Engineer: The target is an HNH domain-containing protein from Eubacteriales, possibly just one domain of it: MARSIMQVGRYCYICKKEYNLYTTTNLEEHHVFGGPLRSLSEHYGLKVYLCHRHHNEPPTGVHFDATARWRLERDAKRAFDQRHGAGMLDKLIKKVQEDKADAV

The starting design is an 87-residue minibinder: SLERELKRVIQEIERLMIQFYRHVGRLKKAERALAKDPGNIFLQRKIRSAKRKMEPLRKEINALERERHRLERAIFIANGGHPDDFN

Here is the predicted structure of the unmutated complex.
């Protein structure tokens, strides 16, 4: 299990980022890129802790809030590209998506 | 006892979280409305008001989270944990 490259410590990423609120209870791990990209998210630590309100609870949970998802993806891209080179996450995601489309 | 104090702190955090997220709901509703009506001064005021009401709750919750961490550390040590092992 890779460590997150997006945060140090166990707290709700969105509570801290959006509200400067330090929430440490009822945390769930969230992979920023899911589905066919989940293993990429795990391998490169593109994951955060989220409280229930920001993970699975309408209307603020990432599964119900496209703006929150976009912000996490942006932050993951920044963290990845800082470590691996500019544009590298986009290139890797495109390759994974092309490989999945070819396998259909 | 430390465990009773910890329970009280956790309960107070949850009480304040309920209040905080009521204001988040009002904030998000006003933000969605403003996106459809940019420049609406009344919606801008509602957003500022919600943020203003959230600020003292945020400060109090964050202070209680620090106290929670202190109590959890104290309990860990009281149960034989080494101070350097607590994170």
């Amino acid at each position: 299990m890779a460590r997150s490259i997006m945060q140090v410590g166990r707290y709700c990423y969105i509570c801290k980022k959006e509200y400067n609120l330090y929430t440490t209870t009822n945390l769930e791990e969230h992979h920023v890129f899911g589905g066919p990209l989940r293993s990429l998210s795990e391998h490169y630590g593109l994951k955060v802790y989220l409280c229930h309100r920001h993970h699975n609870e309408p209307p603020t949970g990432v599964h119900f809030d496209a703006t929150a998802r976009w912000r996490l993806e942006r932050d993951a891209k920044r963290a990845f590209d800082q470590r691996h080179g500019a544009g590298m996450l986009d290139k890797l995601i495109k390759k994974v998506q092309e490989d999945k489309a070819d396998a259909v | 006892s430390l465990e009773r104090e910890l329970k009280r702190v956790i309960q107070e955090i949850e009480r304040l979280m309920i209040q905080f997220y009521r204001h988040v709901g009002r904030l998000k509703k006003a933000e969605r409305a403003l996106a459809k009506d940019p420049g609406n001064i009344f919606l801008q005021r509602k957003i500022r008001s919600a943020k203003r009401k959230m600020e003292p709750l945020r400060k109090e919750i964050n202070a209680l989270e620090r106290e929670r961490h202190r109590l959890e550390r104290a309990i860990f040590i009281a149960n034989g944990g080494h101070p350097d092992d607590f994170n």

Where do they meet?

Analyst: Two binder helices lie against the target's loop from Asn20 to Asn26 and its nearby helical residues, including Tyr19, Arg53 and His54. All structures and outcomes here are computed, not measured.

Engineer: The first candidate is Y21S. Binder Tyr21 rests against target Tyr19, Leu21, Arg53 and His54. I claim it is predicted to bind better than the start. Agree or disagree?

Analyst: Disagree; it is predicted to bind worse. No reliable pose emerges. Serine is probably too small to span those residues.

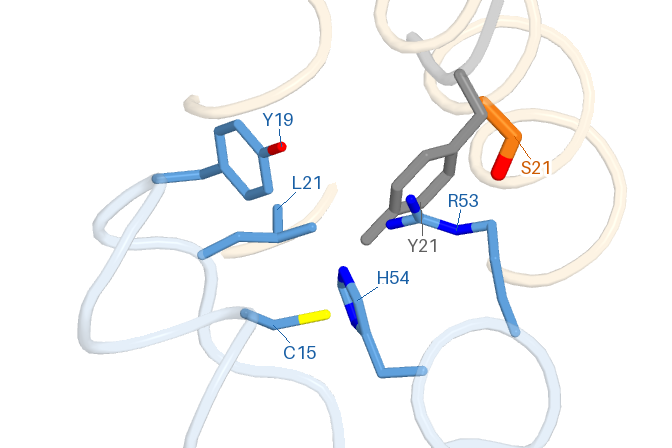
Y21S near target Tyr19, Leu21, Arg53 and His54, with the old side chain gray, the new one orange and target residues blue. The close-ups each come from a single predicted structure, whose polar contacts are dashed; the description keeps to bonds found in a majority of the models.

Engineer: Binder Val24 touches target Tyr19, while binder Glu65 touches target Tyr22 and hydrogen-bonds to Thr24. True or false: V24E with E65K strengthens predicted binding.

Analyst: False; predicted binding gets far weaker, with no dependable pose. Charging a nonpolar contact or disrupting the hydrogen bond could each be responsible.

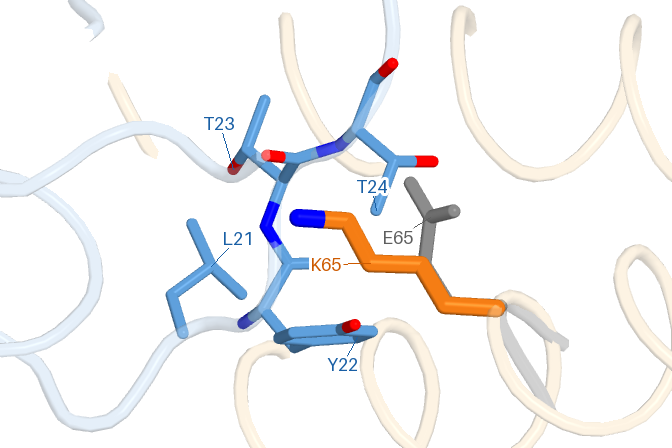
E65K laid onto the earlier design's pose, near target Tyr22 and Thr24.

Engineer: Binder Ile18 has no steady target contact. Does I18Y enhance modelled binding?

Analyst: No, modelled binding is about the same. Tyrosine finds no lasting partner either, which may explain why.

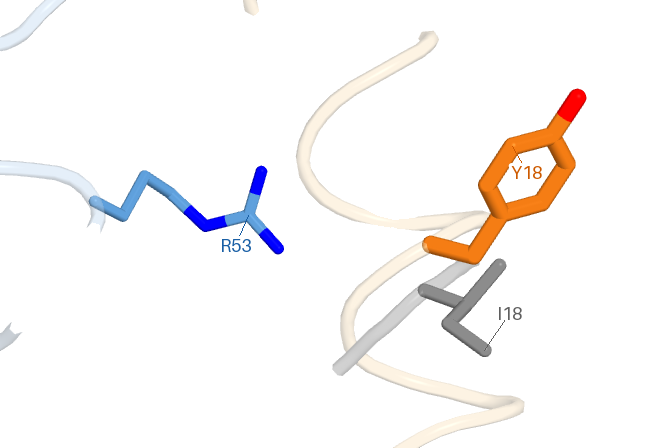
I18Y near target Arg53.

Engineer: I18E changes that same position, and E65L replaces the glutamate touching target Tyr22 and Thr24. Does the pair weaken predicted binding?

Analyst: No, it is essentially unchanged. Binder Glu18 makes no steady contact, Leu65 lies against target Tyr22 and Thr23, and binder Tyr21 gains a hydrogen bond to target His54. The new contacts may offset the lost bond to Thr24.

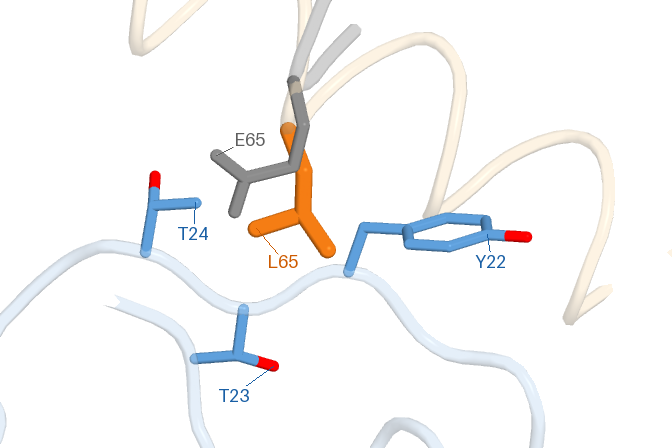
E65L beside target Tyr22, Thr23 and Thr24.

Engineer: Binder Arg68 leans on target Thr25. Suppose I claim R68Y improves predicted binding. Do you agree?

Analyst: I disagree; it's about equal. Tyrosine also leans on Thr25, apparently trading one contact for a similar one.

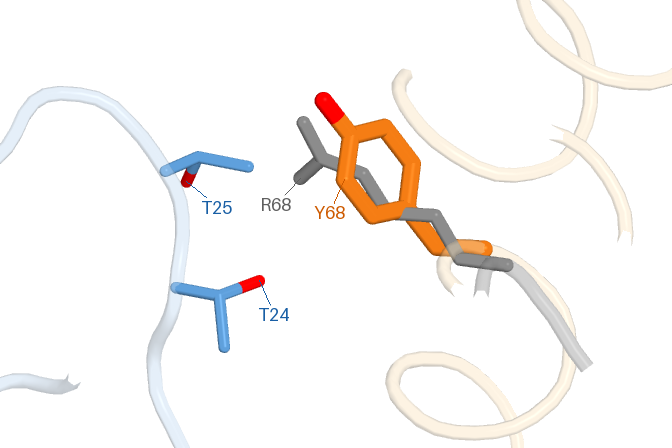
R68Y beside target Thr24 and Thr25.

Engineer: Binder Phe20 sits against target Tyr19 and Leu21. True or false: F20L strengthens computed binding.

Analyst: False; computed binding is much weaker, and the pose is uncertain. Leucine is also hydrophobic, so the ring's size and flat shape probably matter.

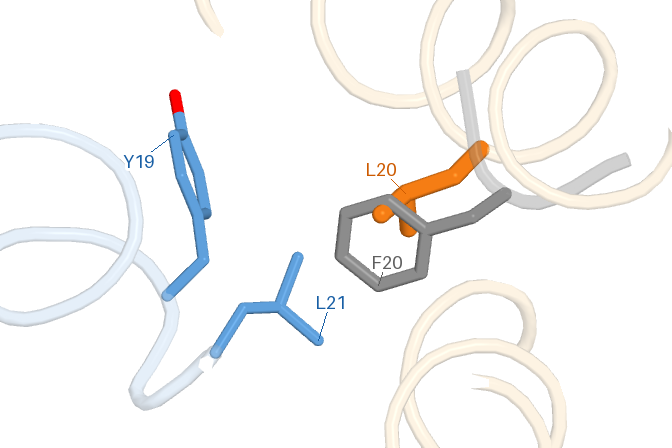
F20L beside target Tyr19 and Leu21.

Engineer: Binder Arg58 lies along target Asn20 and Leu21, and binder Asn62 hydrogen-bonds to the target backbone at Asn20 and Tyr22. Does R58F with N62V enhance predicted binding?

Analyst: No, it reduces it sharply, leaving no convincing pose. Neither new side chain can hydrogen-bond to the loop, a plausible cost, though their effects can't be separated.

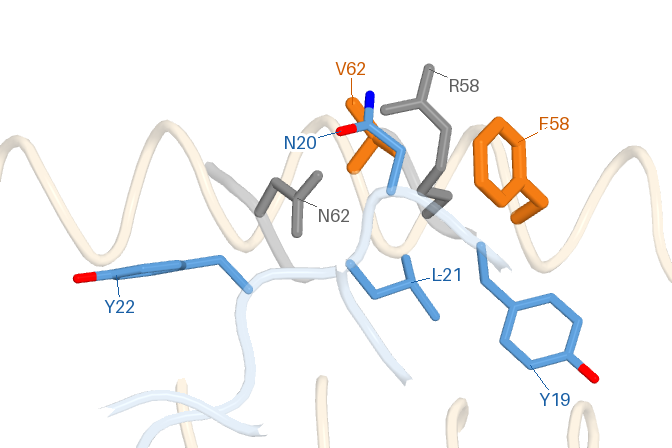
R58F and N62V near target Asn20, Leu21 and Tyr22.

Engineer: Next come E14P, Y21R and E65Q together. Binder Glu14 has no steady contact, Tyr21 touches the target patch around Leu21 and His54, and Glu65 meets target Tyr22 and Thr24. Is predicted binding weaker?

Analyst: Yes, weaker, with no trustworthy pose. Proline may distort the first helix, and arginine may sit poorly beside target Arg53, but no single substitution can be blamed.

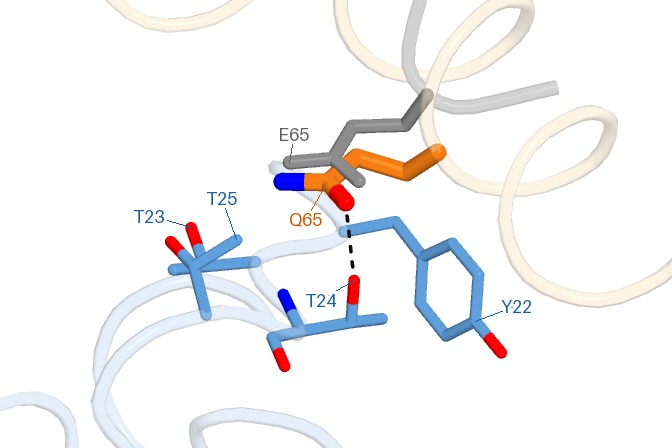
E65Q near target Tyr22, Thr23 and Thr24.

Engineer: I18W puts a large ring where binder Ile18 lacks a partner. My claim is better predicted binding. Agree or disagree?

Analyst: Disagree; it's about level. Tryptophan makes no steady contact, suggesting that bulk alone offers little here.

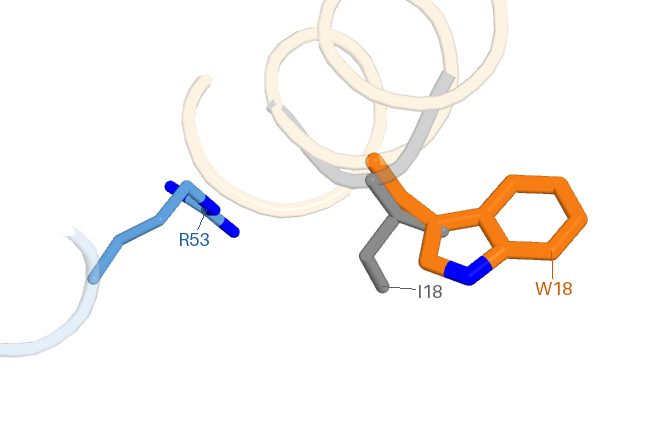
I18W near target Arg53.

Engineer: Y21E replaces the binder ring touching target Tyr19, Leu21, Arg53 and His54. True or false: it strengthens modelled binding.

Analyst: False; modelled binding falls steeply, and no clear pose remains. Even with target Arg53 nearby, a negative charge seems a poor replacement for an aromatic surface.

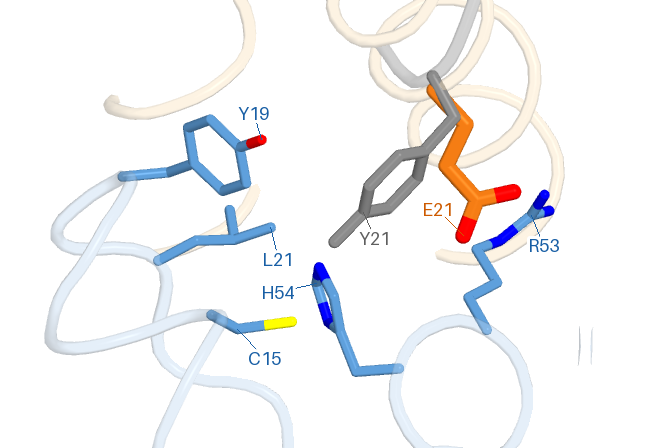
Y21E laid onto the earlier design's pose, near target Tyr19, Leu21, Arg53 and His54.

Engineer: Binder Lys28 is close to the like-charged target Arg71, while binder Asn62 and Glu65 hydrogen-bond to the target loop. Does combining K28L, N62D and E65D enhance predicted binding?

Analyst: No, it greatly reduces it, and the pose is unresolved. Asp62 cannot donate side-chain hydrogen bonds as asparagine does, and Asp65 has less reach than glutamate. Those costs may outweigh any relief from repulsion.

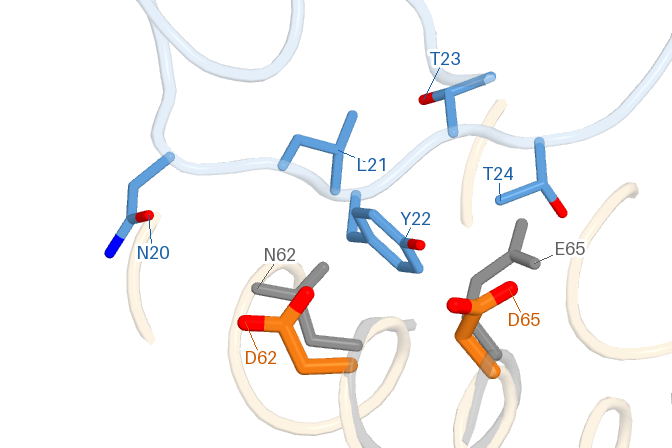
E65D and N62D laid onto the earlier design's pose, near target Asn20, Tyr22 and Thr24.

Engineer: Binder Ile61 touches target Leu21. Does I61V make predicted binding weaker?

Analyst: No, it is about unchanged. Valine still reaches Leu21, so the extra carbon appears dispensable.

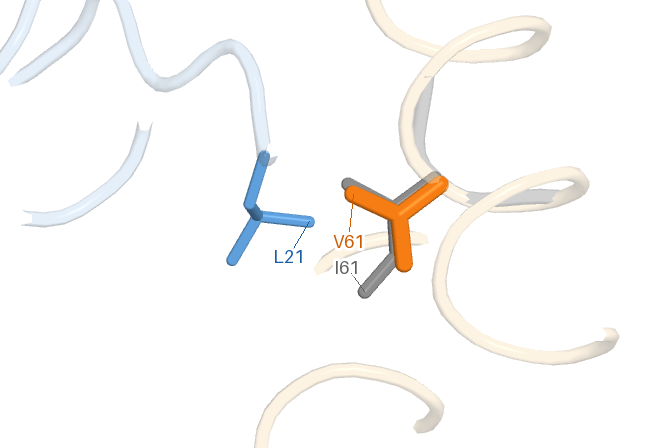
I61V beside target Leu21.

Engineer: K28R changes the binder lysine near target Arg71, and M54F the methionine touching target Tyr19. I claim the pair is predicted to bind better than the best design so far, still the start. Agreed?

Analyst: No; it is predicted to bind worse, without a settled pose. Arginine retains the positive charge and phenylalanine may crowd Tyr19, but the cause is unclear.

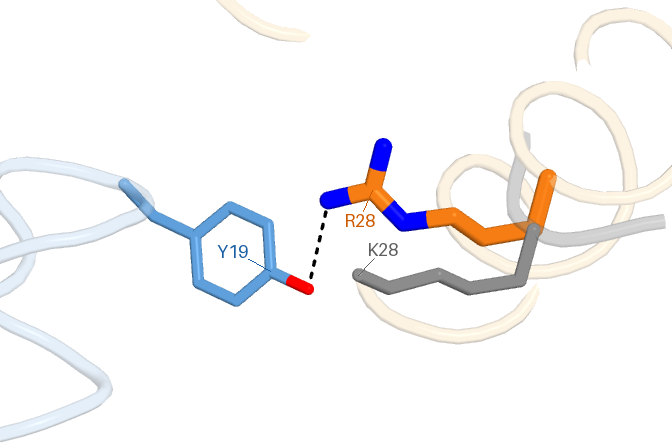
K28R near target Tyr19.

Engineer: Y21F removes the hydroxyl from the binder ring against target Tyr19, Leu21, Arg53 and His54. True or false: it strengthens predicted binding.

Analyst: True, predicted binding improves, making this the best design so far. Phe21 keeps those contacts. Binder Lys28 hydrogen-bonds to target Tyr19 and is no longer close to Arg71, while binder Arg68 gains a hydrogen bond to target Thr24. Given the serine and glutamate results, this patch seems to favor a ring, preferably without a polar tip.

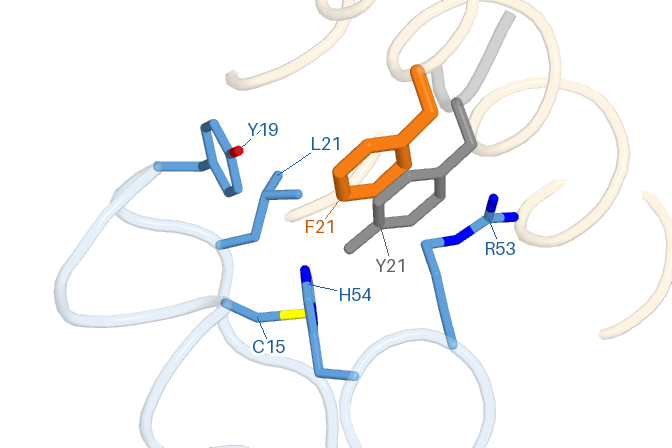
Y21F among target Cys15, Tyr19, Leu21, Arg53 and His54.

Engineer: Keeping Y21F, the next candidate adds I18D, L27M and R68K. Binder Ile18 and Leu27 lack steady contacts, and Arg68 touches and hydrogen-bonds to target Thr24 and Thr25. Does it enhance predicted binding?

Analyst: Yes, by a large margin, and all three carry forward. Binder Asp18 forms a salt bridge with target Arg53, Met27 grazes target Tyr19, and Lys68 keeps a hydrogen bond to target Thr24. Binder Met54 settles against Tyr19, while Lys28 loses its bond there.

The salt bridge is a plausible contributor, though nothing isolates it. Glutamate made no such bridge in an earlier background, so geometry may matter as well as charge.

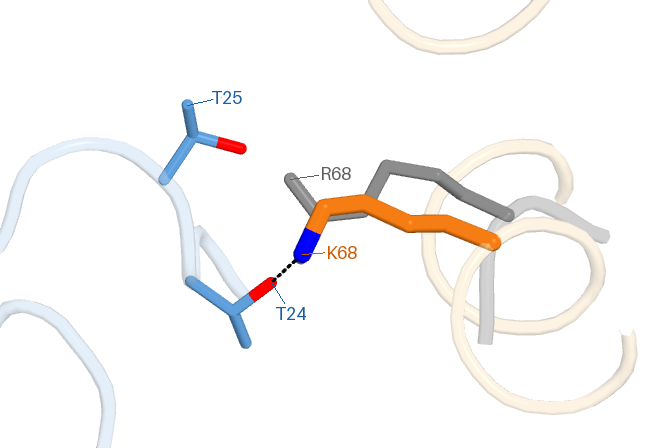
R68K beside target Thr24 and Thr25.

Engineer: D18N neutralizes the binder aspartate paired with target Arg53, and P56V replaces a second-helix proline with no steady contact. Do they weaken predicted binding?

Analyst: Yes, it is weaker, so neither is kept. Asn18 holds Arg53 by a hydrogen bond instead of a salt bridge. That suggests the charge helps, although P56V could also contribute.

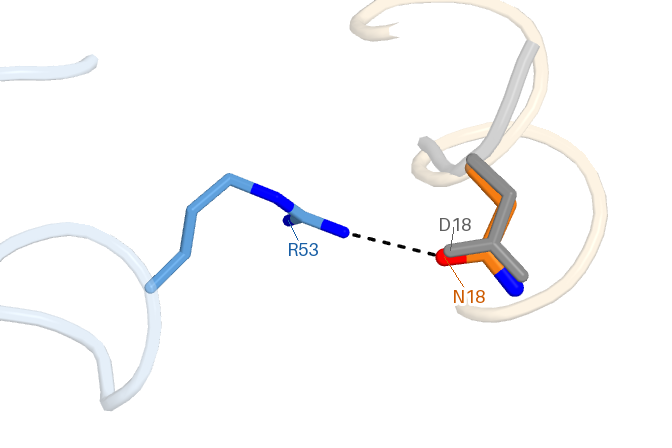
D18N beside target Arg53.

Engineer: In the best design so far, binder Met17 touches target Leu21, Thr23 and Arg53. Binder Asn62 touches target Leu21 and bonds to the loop backbone. I claim M17Q with N62Y improves predicted binding. Agree or disagree?

Analyst: Agree, it is predicted to bind better, and both are kept. Gln17 only brushes target Thr23, Thr25 and Arg53, while Tyr62 rests on target Tyr22. Binder Arg58 gains a hydrogen bond to the backbone of target Asn20, and binder Lys68 meets target Thr25. At target Tyr19, binder Lys28 regains its bond and Met54 loses contact. Contact between the two tyrosine rings may compensate for asparagine's lost bonds, but neither substitution can take sole credit.

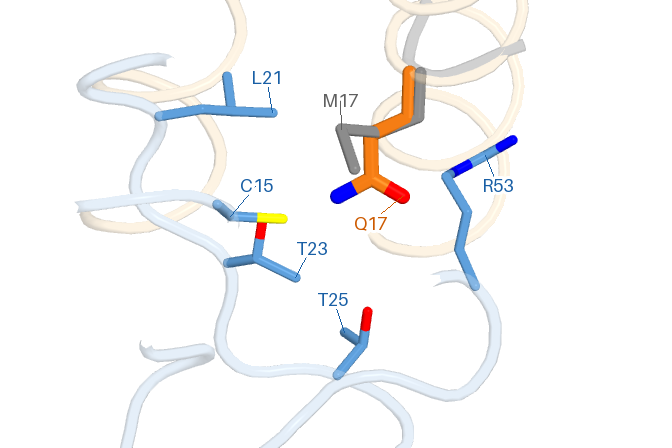
M17Q near target Leu21, Thr23, Thr25 and Arg53.

Engineer: Which design is best overall?

Analyst: That last candidate, carrying M17Q, I18D, Y21F, L27M, N62Y and R68K. It is predicted to bind far better than the start, with a confidently modelled interface: SLERELKRVIQEIERLQDQFFRHVGRMKKAERALAKDPGNIFLQRKIRSAKRKMEPLRKEIYALEREKHRLERAIFIANGGHPDDFN

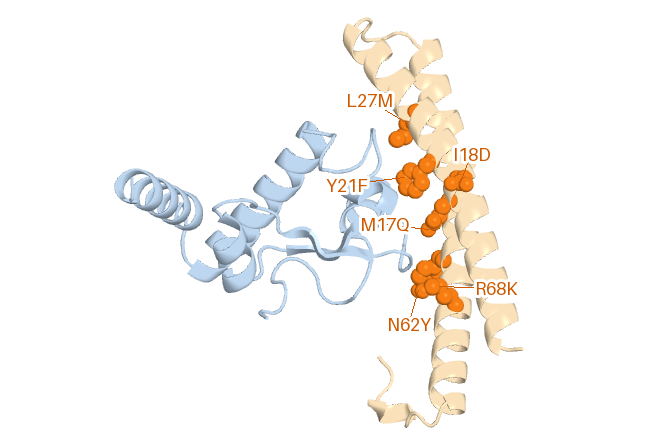
The final complex, with the target pale blue, the binder pale orange and side chains that differ from the start as orange spheres.

Engineer: What does this target want from a binder?

Analyst: The predictions favor nonpolar cover for target Tyr19 and Leu21: phenylalanines at binder positions 20 and 21, supported by Val24 and by isoleucine or valine at 61. At the edge, they favor designs with Asp18 paired to target Arg53. Along the target loop, the best design uses binder Arg58 to hydrogen-bond to the backbone, Tyr62 to cover target Tyr22, and Glu65 and Lys68 to bond to target Thr24, though most evidence there comes from combined substitutions.

The predictions argue against shrinking Phe20 or putting a small or charged residue at binder position 21, and bulk at 18 gains nothing. Combinations that charge position 24, replace Arg58, or shorten or reverse the charge of Glu65 also fare badly, although the individual culprits remain uncertain.